# Shaping a minibinder against an NAD(P)H-dependent oxidoreductase

The target is an NAD(P)H-dependent oxidoreductase from a Mollicutes bacterium. The surface our 63-residue binder covers spans loops, helices and a strand, mixing charged side chains with aromatic ones. Every structure and binding outcome here is computed rather than measured.

Target: MKNIIAISGSLRKDSYNTKVLEEIKKMIDKEVSFEILDISKVPLFNQDIENNENKDIINIKNKIKKADLVVISTPEYNYSFSGVLKNTLDWLSRGEDLVFLDKKVALISASASRFGGVRAQNHLRDVLLCMGANTLYKPEVYIAFAHDVFVDNTINDPRVKKQIINFKDNLLKEIN

Starting binder: RYDNMTPEEFRAEVLDVLAILRGRYDEARRHGVDLEELYDDQADYILQLESEYAIALFYETFR

A model of the two together, with the target as the first chain:
Amino acid sequence: MKNIIAISGSLRKDSYNTKVLEEIKKMIDKEVSFEILDISKVPLFNQDIENNENKDIINIKNKIKKADLVVISTPEYNYSFSGVLKNTLDWLSRGEDLVFLDKKVALISASASRFGGVRAQNHLRDVLLCMGANTLYKPEVYIAFAHDVFVDNTINDPRVKKQIINFKDNLLKEIN
Amino acid sequence: RYDNMTPEEFRAEVLDVLAILRGRYDEARRHGVDLEELYDDQADYILQLESEYAIALFYETFR
Repeated sequence: MKNIIAISGSLRKDSYNTKVLEEIKKMIDKEVSFEILDISKVPLFNQDIENNENKDIINIKNKIKKADLVVISTPEYNYSFSGVLKNTLDWLSRGEDLVFLDKKVALISASASRFGGVRAQNHLRDVLLCMGANTLYKPEVYIAFAHDVFVDNTINDPRVKKQIINFKDNLLKEIN
Repeated sequence: RYDNMTPEEFRAEVLDVLAILRGRYDEARRHGVDLEELYDDQADYILQLESEYAIALFYETFR
């Protein structure tokens, strides 16, 4: 069974980036596993504790290691991706298991801004490159004005809906 | 909030975004990625900004 792991770069309950991932999950056939990780319990990274055993980090690493593809959905804060996402990636970069090395990664962003997270994705691509990831070049999806797009946890903008369907189709293509 | 940009601020934002898109396009070209679909995605994004300045500058940049 093919396995996709998804990470939302936002902890808030009604995050548009989590809603994007939930929409993709609804579109995925039951023969493909699609799991949205919980990163809320990842502690703040500190080298003094990086070698301490942490069950949440170990579990996340194991899931990414087994994944055929990782999807990351990020907001844009101060022209960059979120601090919680960076903190998680810092933890995942440590130790003997290089779980992102050669890992296929697909990026999407949802932002209240008119530019839809272009800068956040650009910064995130540099971090993933440093970690050795195989980050996909296409499709490029930047969801602008996210507060206008979502109604009742569904996407009511036909253009955005089509972009997400195309993004999902590319995920399925990349894992086969 | 984002709609309160002066024309000068908006143009500066567009220049920054175009530099990012161009860099991504050039990286894809160096790796042999099919550029037609990537170009179409970027063009669609620029068109959604609904700015004659952004559209003109995009086509000038990617000619």

Each variant modifies the current lead, initially the starting binder, and is compared with it. Changes always refer to binder residues.

## Around the target's Glu140 and Arg119

The binder's Gln42, in helix 2, packs against and hydrogen-bonds to the target's Glu140, while loop residue Asp34 grazes Lys138. Is binding preserved, improved or reduced following Asp34Asn/Gln42Met?

Prediction: preserved, and the lead stays. Asn34 remains peripheral and Met42 keeps only the packing, suggesting that the hydrogen bond is dispensable.

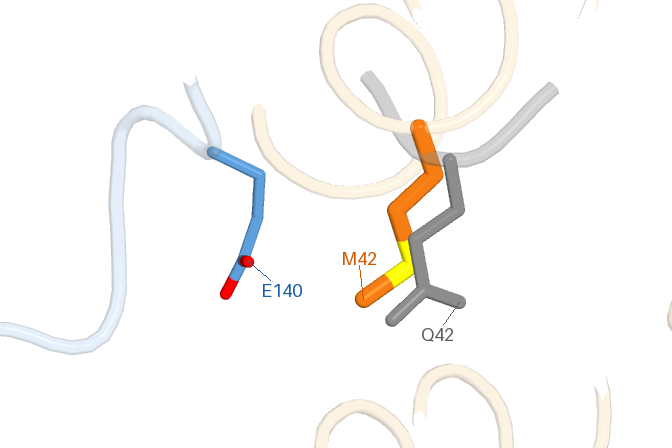
Gln42Met beside the target's Glu140, with the old side chain gray, the new one orange and target residues blue. Only one of the repeated predictions is pictured each time, with dashes for its possible hydrogen bonds; the text goes by what most predictions agree on, which may be fewer bonds.

Does Gln42Glu, at that same contact with Glu140, leave binding intact?

Prediction: no, it impairs binding. The pose shifts, and Glu42 meets the target's Pro139 and the backbone of Glu140. Repulsion between the two carboxylates is a likely cause.

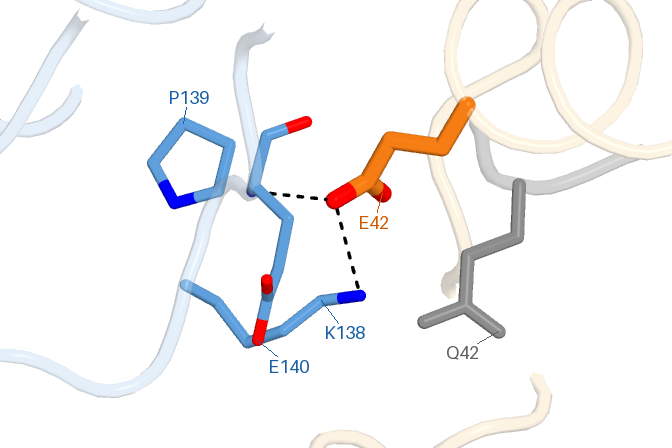
Gln42Glu with the target's Lys138, Pro139 and Glu140, the old binder overlaid on the new pose.

In helix 1, the binder's Ile20 rests against the target's Val118, Arg119 and Asn122. Is Ile20Val tolerated without loss of affinity?

Prediction: yes, with affinity about unchanged, though the lead stays. Valine loses Arg119 but keeps the other two, which apparently suffices.

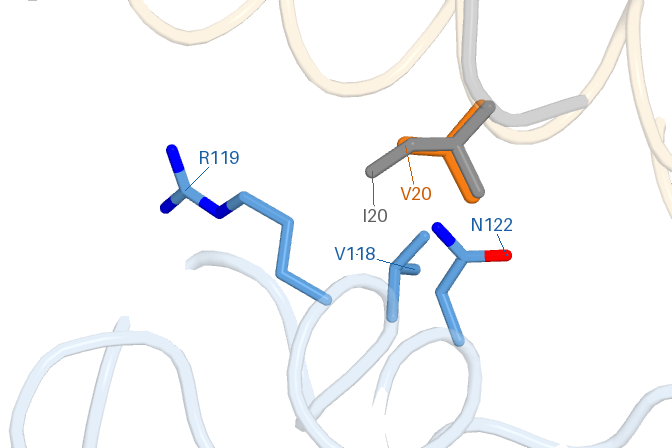
Ile20Val with the target's Val118, Arg119 and Asn122.

Nearby, the binder's Glu13 forms a salt bridge with Arg119, hydrogen-bonds to Tyr79 and touches Phe115. True or false: Glu13Asp/Ile20Lys changes binding very little.

Prediction: false; binding deteriorates. Asp13 keeps the bridge but loses Tyr79 and Phe115, while Lys20 leaves Val118 and brings positive charge near Arg119. Either change could be responsible.

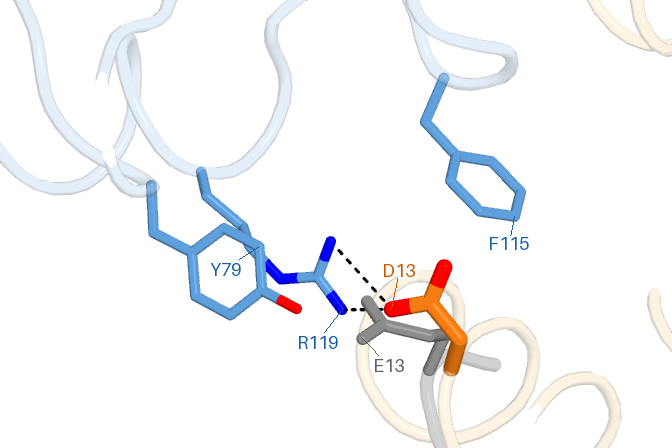
Glu13Asp with the target's Tyr79, Phe115 and Arg119.

## The stretch from Tyr137 to Tyr142

In helix 2, Leu38 touches the target's Glu140, and Tyr45 covers Phe115, Val118 and Tyr142 while hydrogen-bonding to the Phe115 backbone. Does Leu38Trp/Tyr45Glu preserve, improve or reduce binding?

Prediction: it reduces binding. Trp38 adds contact with Lys138. Glu45 hydrogen-bonds to Gln163 and the Tyr142 backbone but abandons Phe115 and Val118. Losing aromatic cover there plausibly hurts, although the changes are not separated.

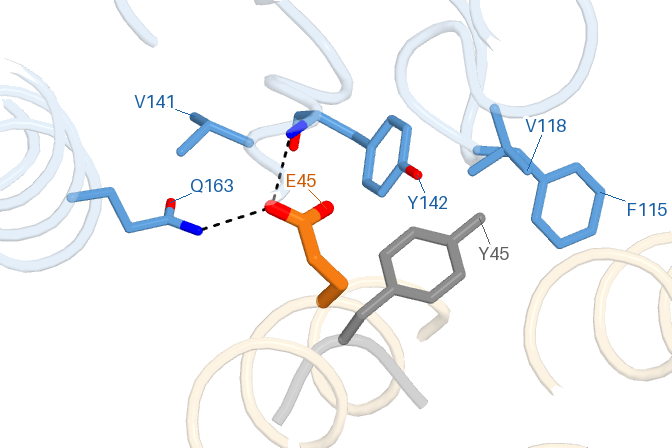
Tyr45Glu with the target's Phe115, Val118, Val141, Tyr142 and Gln163.

The binder's Glu27, in helix 1, lies against the target's Tyr137. Does Glu27Phe leave binding intact?

Prediction: yes, essentially untouched, and the lead stays. Phe27 also packs against Tyr137, but the binder's His31 loses its hold on that ring, perhaps cancelling any benefit.

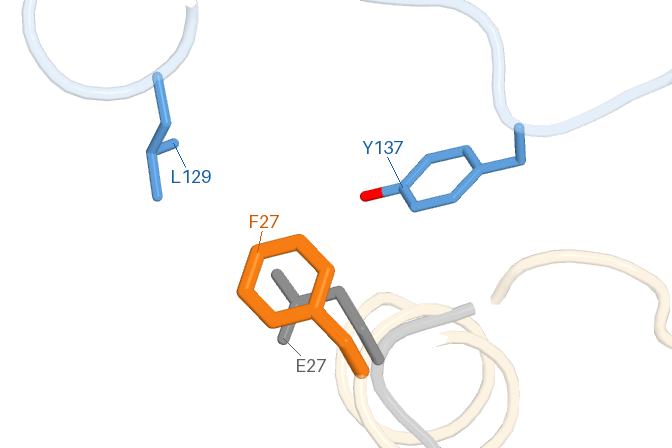
Glu27Phe with the target's Leu129 and Tyr137.

Back to the binder's Gln42, hydrogen-bonded to Glu140. Is Gln42Asn tolerated without loss of affinity?

Prediction: no, affinity falls. Asn42 still touches Glu140 but now bonds to its backbone, and the binder's Phe10, Ile20 and Val33 each lose a contact. The shorter side chain may force a poorer fit.

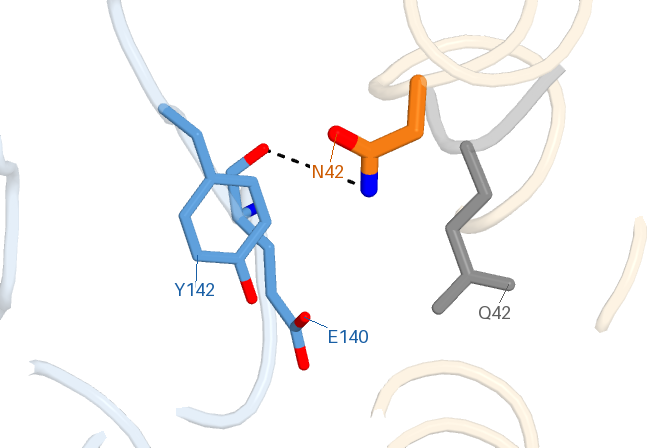
Gln42Asn with the target's Glu140 and Tyr142, the old binder overlaid on the new pose.

In helix 1, Arg24 forms a salt bridge with the target's Glu140 and hydrogen-bonds to Tyr142, despite lying against the positive Arg125. Ala28 touches Tyr137. True or false: Arg24Gln/Ala28Leu changes binding very little.

Prediction: false; binding weakens. Gln24 only brushes the target, and while Leu28 stays on Tyr137, the binder's His31 lets go. The missing bridge is a likely contributor, though Leu28 may share the blame.

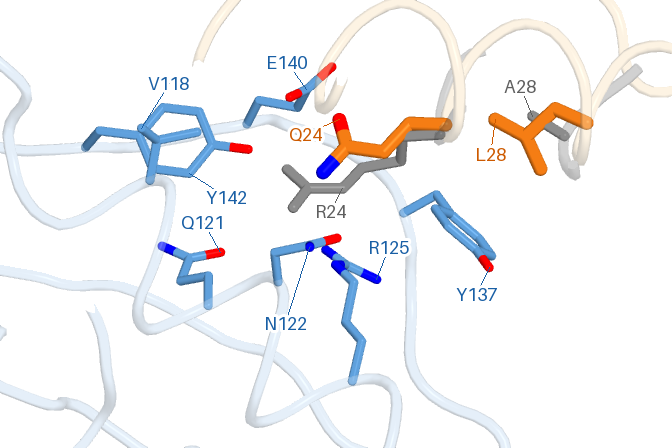
Arg24Gln/Ala28Leu amid the target's Val118, Gln121, Asn122, Arg125, Tyr137, Glu140 and Tyr142.

## The target's charged side chains

The binder's Asp16, in helix 1, forms a salt bridge with Arg119. Is binding preserved, improved or reduced following Asp16Glu?

Prediction: preserved, leaving the lead in place. Glu16 touches Arg119 without bridging it, perhaps affordable because the binder's Glu13 already pairs with that arginine.

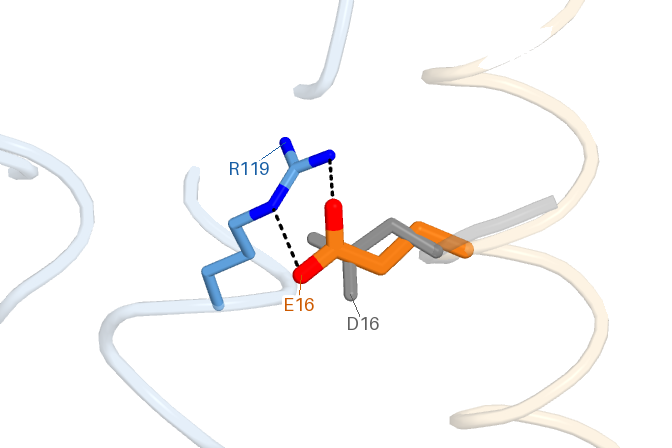
Asp16Glu beside the target's Arg119.

In helix 2, Glu37 pairs with the target's Lys138. Does Glu37Asp leave binding intact?

Prediction: yes, virtually unchanged, so the lead stays. The salt bridge survives, and the binder's Asp34 gains a backbone hydrogen bond to Lys138. The flexible lysine probably accommodates either acid.

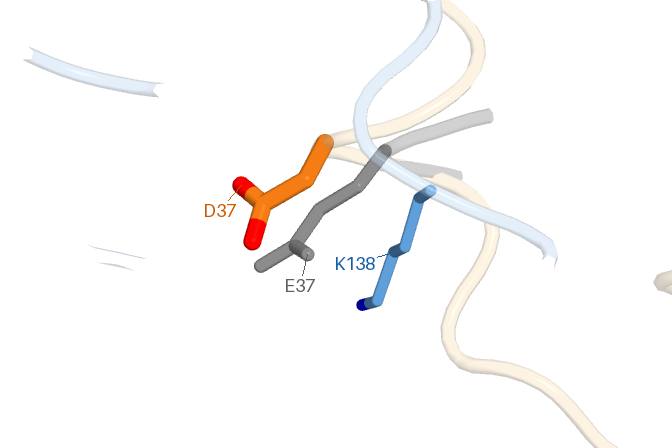
Glu37Asp beside the target's Lys138.

Consider the binder's Gln42 again, packed against and bonded to Glu140. Is Gln42Tyr tolerated without loss of affinity?

Prediction: yes, and affinity even improves, making this the current lead. Tyr42 keeps both interactions, and the binder's Gln48 gains a hydrogen bond to the Arg114 backbone. Taken with the methionine, glutamate and asparagine results, this suggests a preference for long, uncharged side chains, with the ring perhaps adding firmer packing.

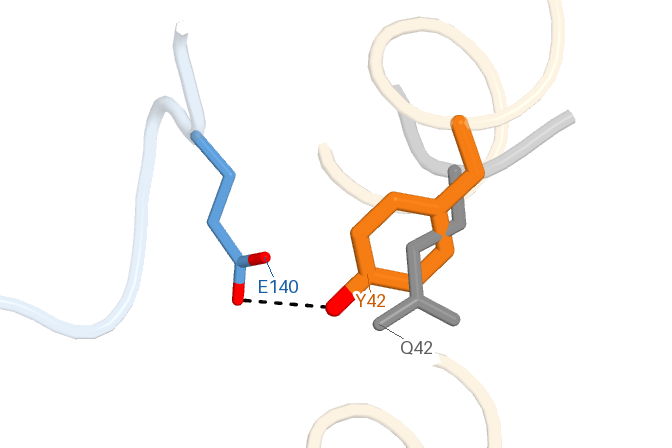
Gln42Tyr beside the target's Glu140.

## From the Phe115 patch across to Glu140

In the current lead, Val17 of helix 1 contacts the target's Phe115 and Val118. True or false: Val17Leu changes binding very little.

Prediction: false; binding deteriorates. Leu17 keeps both contacts and adds Arg119, while the binder's Gln48 trades Arg114 for Ala144 and Gln163. These contacts do not readily explain the loss.

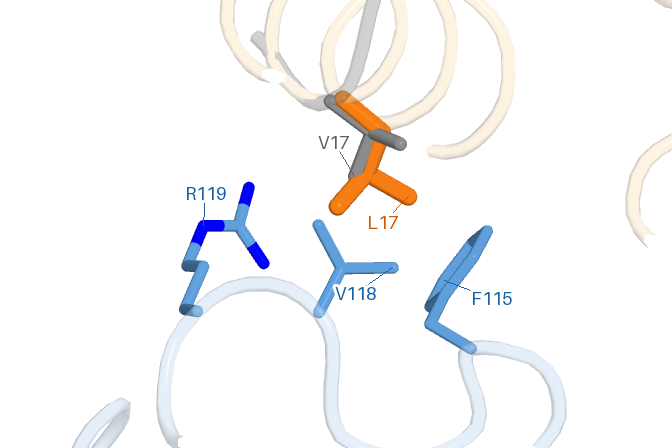
Val17Leu with the target's Phe115, Val118 and Arg119.

In helix 2, Leu49 leans on the target's Arg114 and Phe115. Does Leu49Gln preserve, improve or reduce binding?

Prediction: it preserves binding, without displacing the lead. Gln49 keeps the packing and hydrogen-bonds to the Arg114 backbone, while the binder's Gln48 loses its bond there, probably an even trade.

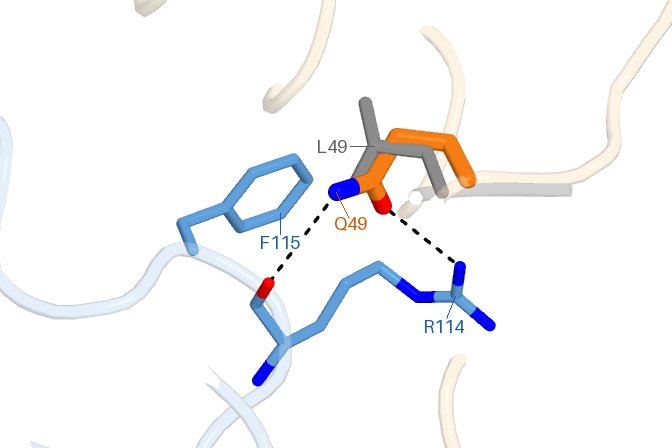
Leu49Gln with the target's Arg114 and Phe115.

Also in helix 2, Asp41 packs against Pro139 and Glu140 and hydrogen-bonds to the Glu140 backbone, while Leu47 grazes Arg159. Does Asp41Lys/Leu47Gln leave binding intact?

Prediction: no, it severely impairs binding. Lys41 hardly reaches the target, and Gln47 has no stable contact. Lysine cannot accept a hydrogen bond from the backbone as aspartate can, making it the likelier culprit, though neither change is tried alone.

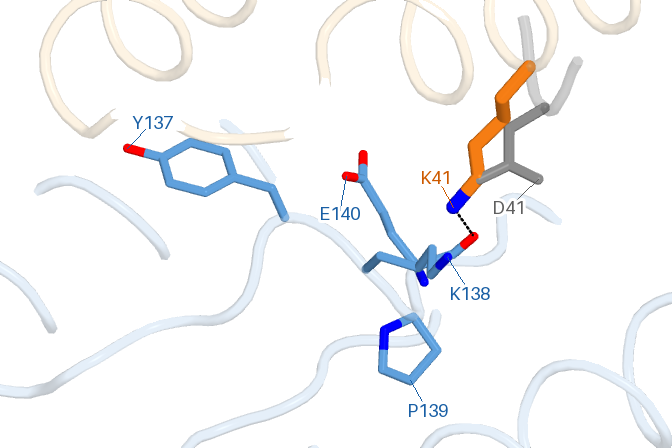
Asp41Lys with the target's Tyr137, Lys138, Pro139 and Glu140.

The binder's Arg24 still bridges to Glu140 while lying against Arg125. Is Arg24Glu tolerated without loss of affinity?

Prediction: no, affinity drops sharply, and no reliable bound arrangement emerges. Glutamate could in principle pair with Arg125, but swapping attraction to Glu140 for repulsion probably matters more.

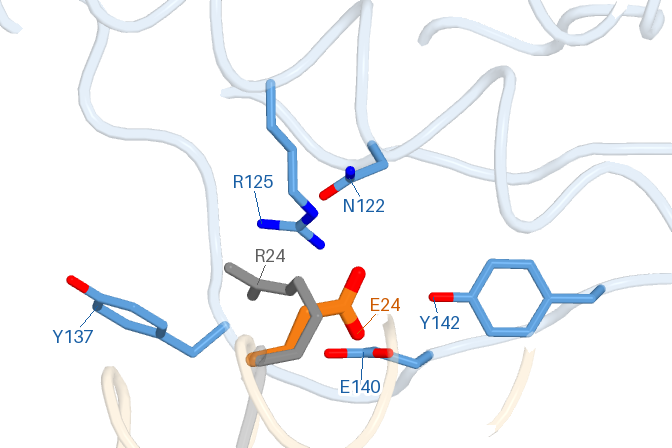
Arg24Glu overlaid on the earlier design's pose, with the target's Asn122, Arg125, Tyr137, Glu140 and Tyr142.

The binder's Val17 and Tyr45 both touch Phe115 and Val118, with Tyr45 also reaching Tyr142 and bonding to the Phe115 backbone. True or false: Val17Leu/Tyr45Trp changes binding very little.

Prediction: false; binding improves, and this becomes the current lead. Trp45 keeps the backbone bond and packs against Val118 and Tyr142, while Leu17 covers Phe115, Val118 and Arg119. The binder's Leu21 gains Val118, though Glu13 loses Tyr79. Since Leu17 alone is predicted to hurt, Trp45 either outweighs it or fits together with it; tryptophan alone is untested.

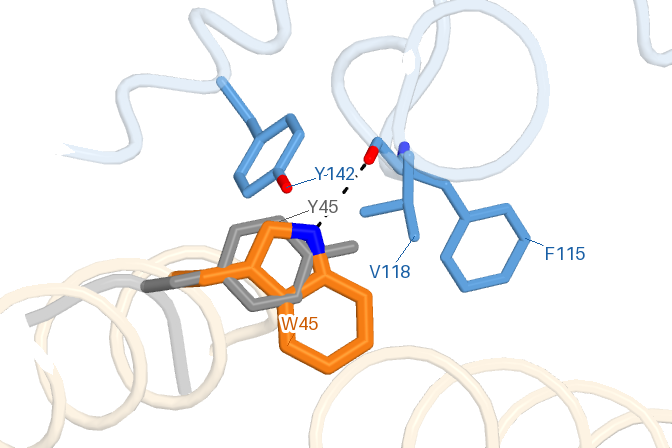
Tyr45Trp with the target's Phe115, Val118 and Tyr142.

## What this surface asks of a binder

The best design carries Val17Leu/Gln42Tyr/Tyr45Trp. Its interface is modelled with confidence, and it is predicted to bind far better than the starting binder.

Final binder: RYDNMTPEEFRAEVLDLLAILRGRYDEARRHGVDLEELYDDYADWILQLESEYAIALFYETFR

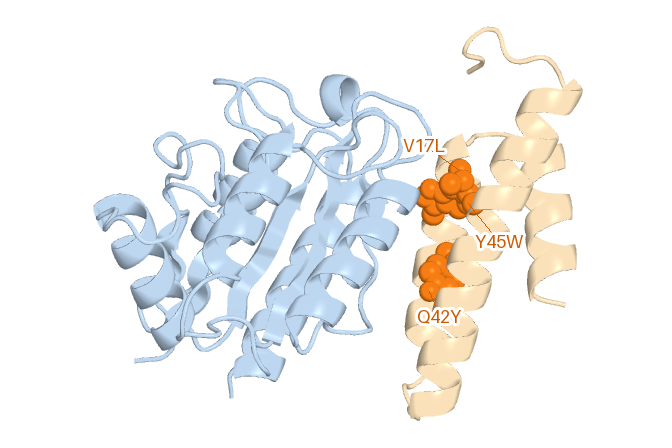
The final complex, with the target pale blue, the binder pale orange and side chains that differ from the start as orange spheres.

The predictions favor nonpolar cover over the target's Phe115, Val118 and Tyr142, best supplied here by binder Trp45 together with Leu17, supported by Ile20 and Leu21. Around the target's Glu140, they favor arginine at binder position 24, aspartate at 41 (inferred from a paired change) and a large, uncharged hydrogen-bond donor such as tyrosine at 42. Binder acids at 13, 16 and 37 complement the target's Arg119 and Lys138, and positions 16, 20, 27, 37 and 49 each accept an alternative.

The predictions argue against glutamate at 24 or 42, asparagine at 42, and leucine at 17 while Tyr45 remains. Less certainly, because each comes with a second change, they disfavor lysine at 20 or 41, glutamine at 24 and glutamate at 45.